Designing a minibinder against a Bacteroidaceae phosphoribohydrolase

How does a small protein cover a greasy surface that has charges scattered around it? That is the problem posed by this site on cytokinin riboside 5'-monophosphate phosphoribohydrolase from Bacteroidaceae. Its helices and loops present leucines and aromatic rings, which tend to shelter from water, alongside acidic and basic groups, which need either water or a polar partner.

The target sequence is: MEKIGIFCSASENIDKMYFESARRIGEWIGQTGKTLIYGGANLGLMECVARTVKENGGKVIGVVPTKLEENGRVSSLLDEVIHTRNLSDRKDIMTEKSDVLVALPGGVGTLDEVFHVIAAASIGYHHKKVIFYNEYGFYNELLKALKTLEEKGFARQPFSTYYEIANTPDELKEKIN

The starting binder sequence is: SNYSSLGEVLRLALDFLAASEGNDDDDEARAEFFAFARGKGYQDEEYKQAAFDLYKAFRKLLS

Modelled complex:
Amino acid sequence: MEKIGIFCSASENIDKMYFESARRIGEWIGQTGKTLIYGGANLGLMECVARTVKENGGKVIGVVPTKLEENGRVSSLLDEVIHTRNLSDRKDIMTEKSDVLVALPGGVGTLDEVFHVIAAASIGYHHKKVIFYNEYGFYNELLKALKTLEEKGFARQPFSTYYEIANTPDELKEKIN
Amino acid sequence: SNYSSLGEVLRLALDFLAASEGNDDDDEARAEFFAFARGKGYQDEEYKQAAFDLYKAFRKLLS
């Protein structure tokens, strides 16, 4: 897997441990010569991971809705910009261009992106997975809820069809490789 | 539907999360969610309860 899609927060007001986590992932992506596919924003974990990938020799591609470009929220680090009509188109293009998608900590927008990918897979639009990067347990409560849905039979396929969980950098590297 | 229960539950929970101001009273939040779900055409009580439980997990995550 060479093209790594990342969904994550653009907020600057999150714990420094999540920035440290994003840097470790960005360093590995860069050192292995991979390509980051992400939302292209110039803030928070988005800017943090993009900067670290570039600093370590990787390529950075932003998938950017025209509205966000007009508002000056686009990172200056992008090697390539893929322009999209809207946020819905952005999610579809990120899914198409990525070999795998990784969810770092984030808010409502990150959850919307992650579940767009999972829901589309569940009805057969694609066969790509989301890896929840769960260092420090950010996703624990959500993952409990998803496991309960699986145990109650709300999916026709095992949930390992749609998503995986990586609690450490080494687990993430193993699932991508 | 046989194919869409996961996708429907995820979408319903996320749609309510995006539309709601939030309510910390569990009984009131449940009543609001179930009314929202009925307005979207969801009638199955098991699906609505599962989606509400997922919505609560979203609230905890973002709190």

The binder has 63 residues, so every higher residue number belongs to the target. All structures here are computed, and each effect on binding is a prediction drawn from them rather than a measurement. Each trial makes one substitution in the incumbent, the best design so far, and is judged against it.

What does L14Q do in the binder's first helix? The modelled interaction gets weaker. Leucine lies against target L111 and D112, whereas the glutamine variant cannot be placed reliably. An amide is costly to remove from water unless it finds hydrogen bonds, which may make it a poor neighbour for L111.

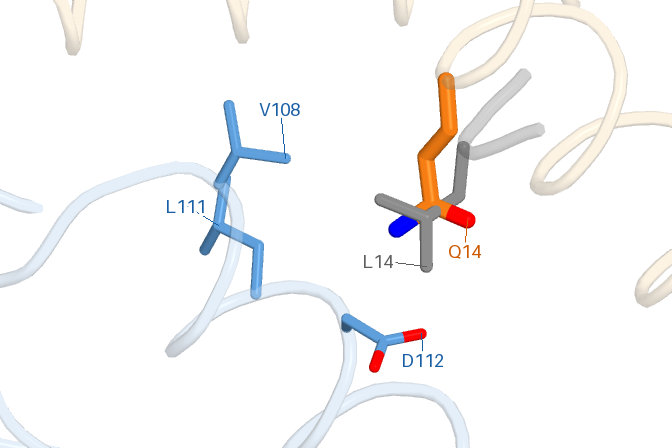
L14Q is shown with the old side chain in gray, the new one in orange, and target V108, L111 and D112 in blue. Throughout, dashed lines are the polar contacts of just the one model drawn; some don't hold up in repeat predictions, and the text doesn't count them.

How does L62S fare at the end of the third helix? It is predicted to diminish binding. Leucine rests on target G107, and with serine the binding arrangement becomes uncertain. Glycine leaves its backbone open to being covered, and serine is probably too short and polar for that job.

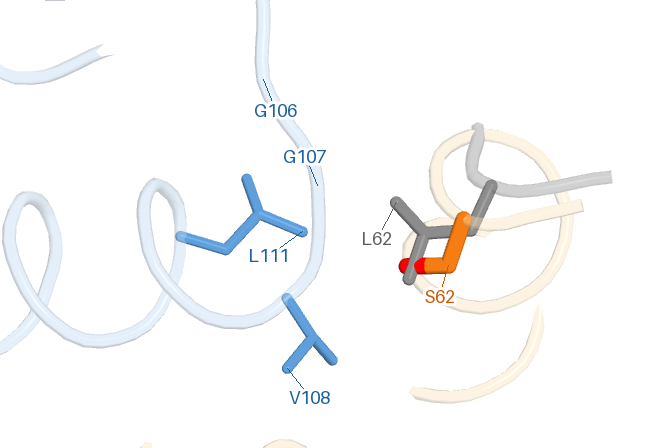
L62S appears beside target G106, G107, V108 and L111.

What about S5F, in the loop before the first helix? Predicted binding falls. Serine touches target F154, and although two aromatic rings can pack well together, the variant yields no dependable complex. The loop may need a small or polar residue here to hold its shape.

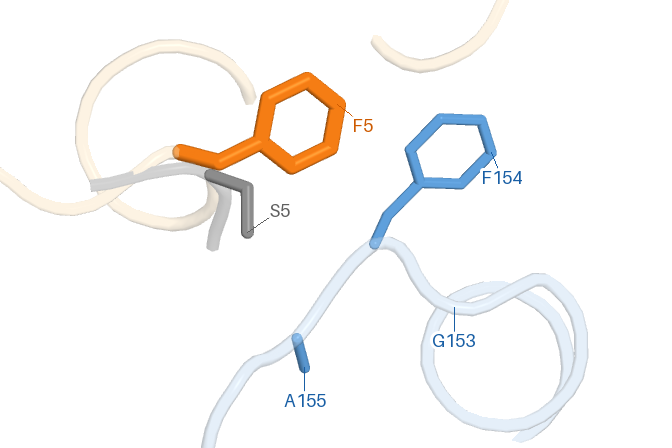
S5F is drawn with target G153, F154 and A155.

What follows from L54Y, in the middle of the third helix? The result is a weaker modelled interaction. Leucine only grazes target L142, A145, L146 and L149, and the tyrosine variant has no clear placement. Light contact need not mean room for a ring, and these nonpolar side chains offer nothing to a hydroxyl.

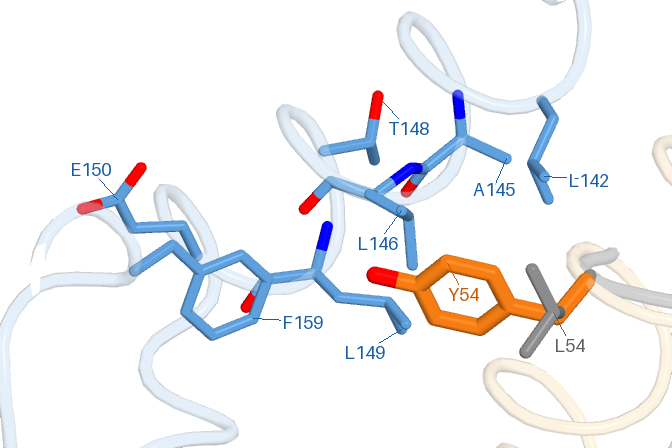
L54Y is laid onto the earlier design's pose, near target L142, A145, L146 and L149.

And what does L54I do at the same position? Predicted binding stays about the same, so the incumbent keeps leucine. Isoleucine turns glancing contacts into firmer ones with target A145, L146 and L149. The patch seems to accept either aliphatic shape, but the closer packing brings no evident advantage.

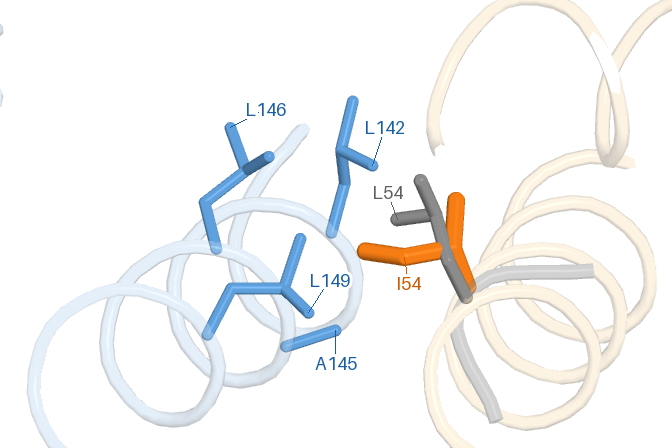
L54I is shown among target L142, A145, L146 and L149.

How does the third helix take A50W? This substitution is expected to diminish binding. Alanine sits against target F154, while tryptophan leaves the binder's position in doubt. A double ring probably needs more space than exists where a methyl group fits.

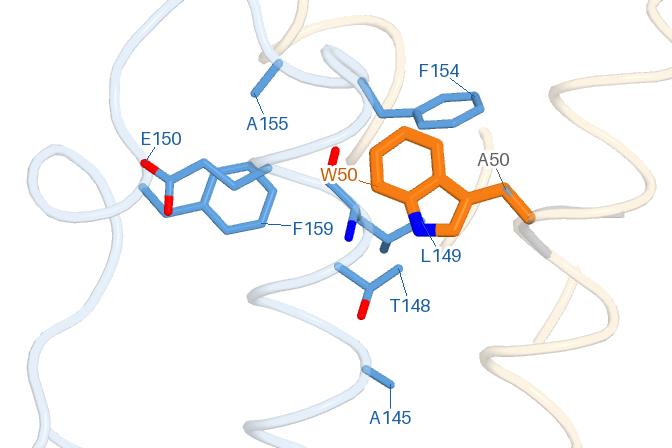
A50W is overlaid on the earlier design's pose, with target residues including L149, F154 and F159.

What happens with L17K in the first helix? The modelled interaction weakens. Leucine meets target V108, but no reliable arrangement emerges with lysine. Valine cannot compensate a charge, so the likely cost is the loss of a simple hydrophobic match.

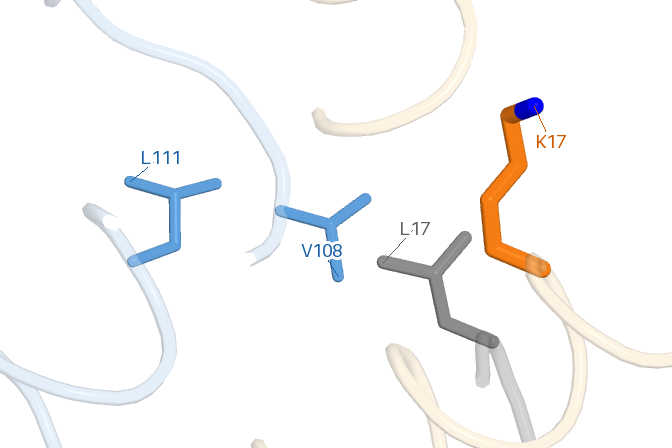
L17K appears next to target V108 and L111.

Back in the third helix, what does A50I do? It lowers predicted binding. Alanine's contact with target F154 gives way to a complex too uncertain to interpret. Isoleucine branches right beside the backbone and may crowd this spot. As with tryptophan, extra hydrophobic bulk does not help here.

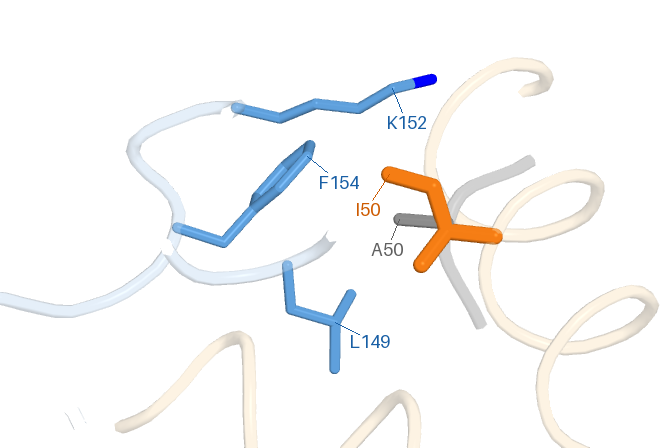
A50I is drawn with target L149, K152 and F154.

What comes of L61M, late in the third helix? The modelled interaction gets stronger, and this variant becomes the incumbent. Methionine keeps leucine's contacts with target L111, F138 and Y139 and also reaches L142. Its longer, unbranched side chain plausibly bends to fit this cluster while remaining nonpolar.

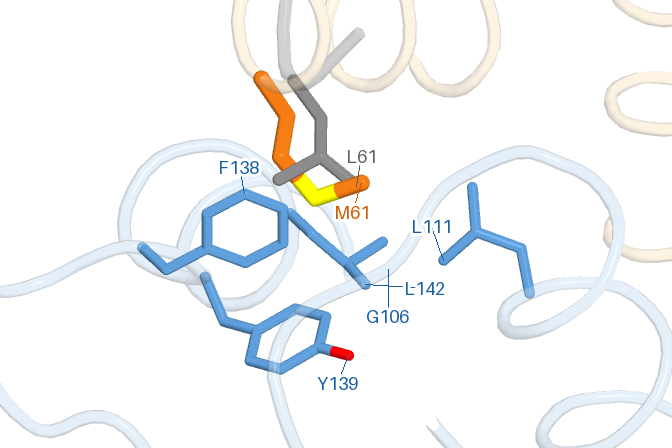
L61M is shown with target G106, L111, F138, Y139 and L142.

How does F58L fare, one turn earlier? It is predicted to boost binding greatly and is carried forward alongside M61. Leucine touches the same target residues as phenylalanine: L111, F115 and L142. Elsewhere, binder L14 gains contact with target F115, while binder M61 loses L142. The smaller side chain may let the helices settle more comfortably on the target, though the contacts alone do not explain so large a gain.

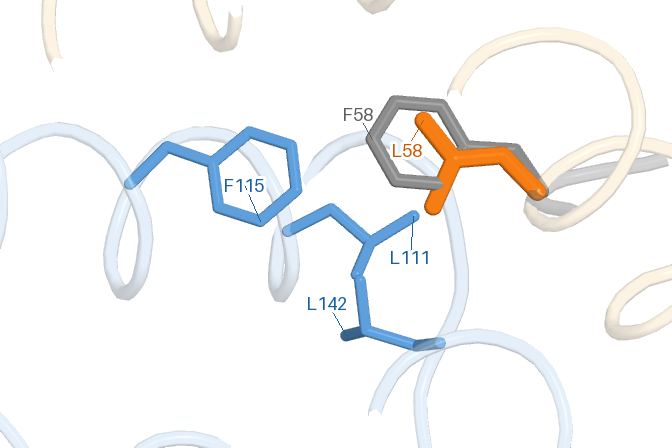
F58L appears among target L111, F115 and L142.

What does A50D bring to the third helix? Predicted binding rises, and D50 joins L58 and M61 in the incumbent. Aspartate retains alanine's contact with target F154 and adds packing and a salt bridge with K152, although binder V9 loses touch with target L149. A short acidic side chain can pair with that lysine as neither tryptophan nor isoleucine can, which probably accounts for their different outcomes.

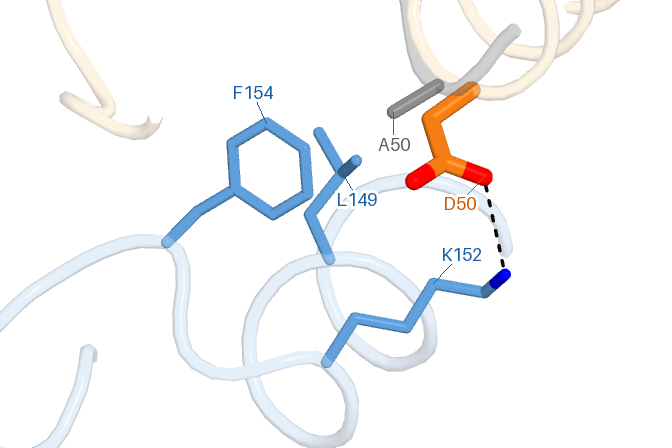
A50D is drawn beside target L149, K152 and F154.

What is the effect of A57I, further along that helix? The modelled interaction gets much weaker. Alanine lies against target E141, and the isoleucine variant has no trustworthy placement. The two backbones may approach too closely here for a branched side chain, and isoleucine also favors a helix less than alanine does.

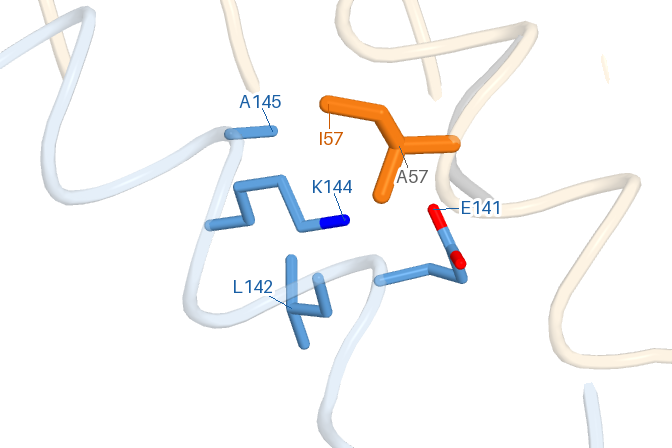
A57I is laid onto the earlier design's pose, beside target E141, L142, K144 and A145.

How does the first helix respond to A18G? The substitution is predicted to diminish binding. Alanine just brushes target V108, and glycine makes no lasting contact. Binder V9 regains target L149, but binder D50 loses its packing against K152. Since so little direct contact is at stake, the cost may come from glycine's flexibility loosening the helix.

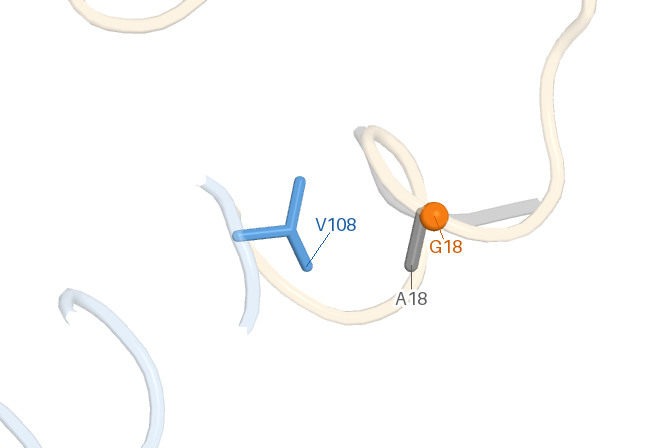
A18G is shown with target V108.

What happens with M61A in the third helix? Predicted binding drops sharply. Methionine fits against target L111, F138 and Y139, whereas the alanine variant finds no convincing arrangement. Taken with the leucine comparison, this suggests that the position needs nonpolar reach, which a lone methyl group cannot supply.

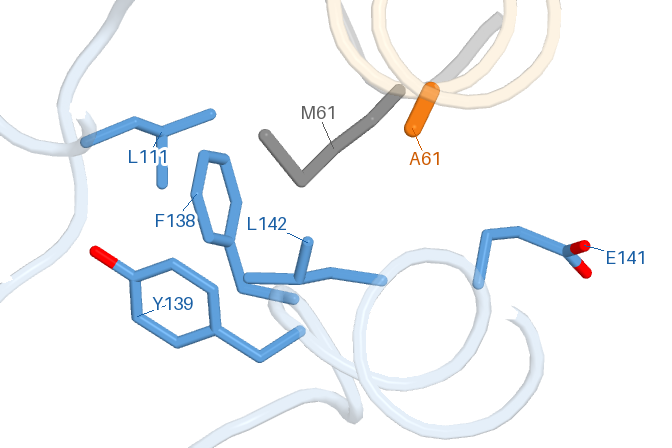
M61A appears with target L111, F138, Y139, E141 and L142.

What about Y47F, earlier in the third helix? The modelled interaction is essentially unchanged, and tyrosine stays. Both residues lean on target F154. They differ only by a hydroxyl, so the ring appears to provide the contact with little help from that group.

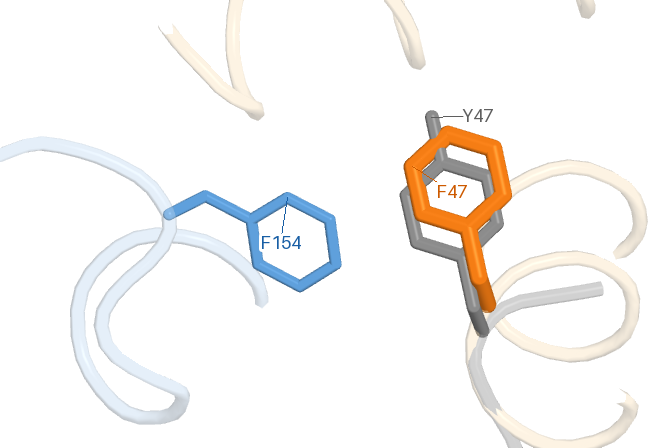
Y47F is drawn next to target F154.

What does L10P do within the first helix? It is expected to diminish binding severely. Leucine contacts target F115 and I118, while proline touches F115 and F159 as the binder shifts. Binder L6 gains target S122 and binder D50 gains L149, but L6 loses both I118 and its backbone hydrogen bond to F154, and binder V9 also parts from F154. Proline lacks the backbone NH that a helix relies on, so a distorted helix could explain these widespread changes.

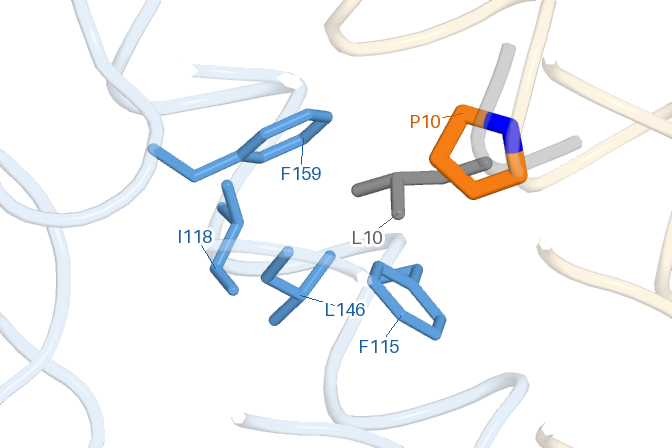
L10P is shown among target F115, I118, L146 and F159.

And how does L10Y fare in the same place? The modelled interaction is far weaker. Tyrosine keeps target F115 but exchanges I118 for A119. Although binder V9 regains target L149, binder L6 loses I118, Y162 and its backbone hydrogen bond to F154. The bulky ring seems to displace this neighbour, so both substitutions at position 10 may do their damage partly through L6.

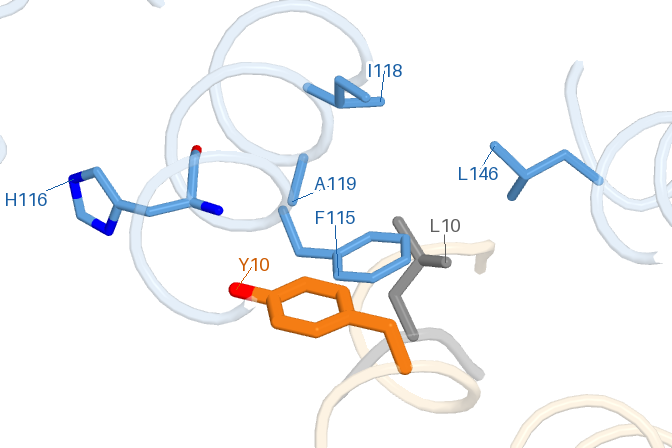
L10Y appears with target F115, H116, I118, A119 and L146.

What comes of K60G, late in the third helix? It is predicted to diminish binding greatly. Lysine lies against target E141 and forms a salt bridge with it, while the glycine variant cannot be positioned with any certainty. Glycine removes the charge pair and may also let the end of the helix fray, and this trial cannot separate the two effects.

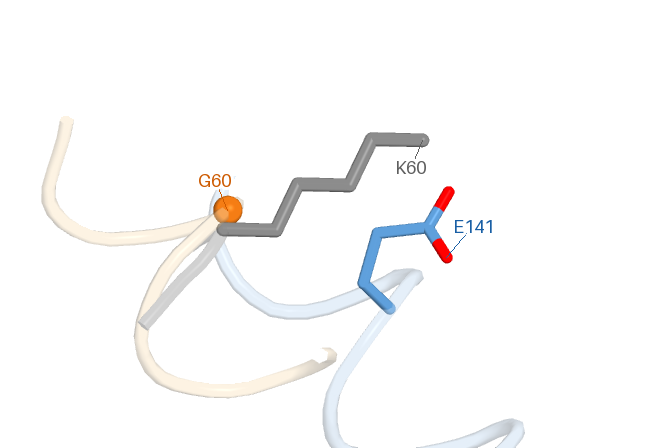
K60G is drawn beside target E141.

What follows from L62F at the end of the third helix? Predicted binding declines, so leucine remains. Phenylalanine keeps target G107 and adds L111, while binder V9 gains target L149 and binder L14 gains V108. Against that, binder L6 loses target I118 and binder L58 loses L142. The ring may nudge the binder away from more valuable packing. With serine also disfavored, a medium-sized nonpolar side chain seems to fit best.

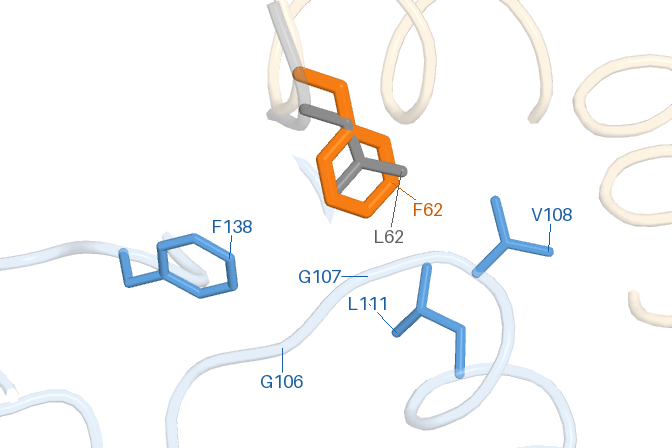
L62F is shown with target G106, G107, V108, L111 and F138.

Which design is best overall? It is the one carrying A50D, F58L and L61M. Its interface is modelled with confidence, and its predicted binding is far stronger than that of the starting binder.

Its sequence is: SNYSSLGEVLRLALDFLAASEGNDDDDEARAEFFAFARGKGYQDEEYKQDAFDLYKALRKMLS

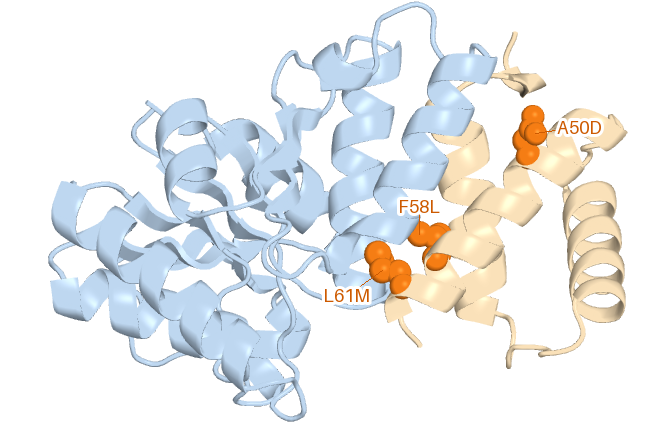
The whole final complex is shown with the target in pale blue, the binder in pale orange, and the side chains that differ from the start as orange spheres.

What, then, does this target want from a binder? The predictions favor two helices that lay medium-sized nonpolar side chains across its hydrophobic surface. In the binder's first helix, L6 meets target I118, F159 and Y162 and makes a backbone hydrogen bond to F154, while L10 covers F115 and I118, L14 covers L111, D112 and F115, and L17 meets V108. In the third helix, leucine is much preferred to phenylalanine at position 58, against target F115 and L142. Methionine at 61 reaches L111, F138 and Y139, and leucine at 62 covers G107. Position 54 accepts leucine or isoleucine, and position 47 takes tyrosine or phenylalanine against F154.

Around that core, the predictions favor complementary charges, with binder D50 paired to target K152 and binder K60 to E141. Binder R11 also forms a salt bridge with target D112, though it sits near the like charge of K91 and no trial tests its value. The same predictions argue against large rings at positions 5, 10, 54, 58 and 62, hydrophobic bulk at 50 and 57, polar replacements for the leucines at 14, 17 and 62, a short side chain at 61, and glycine or proline within the contacting helices.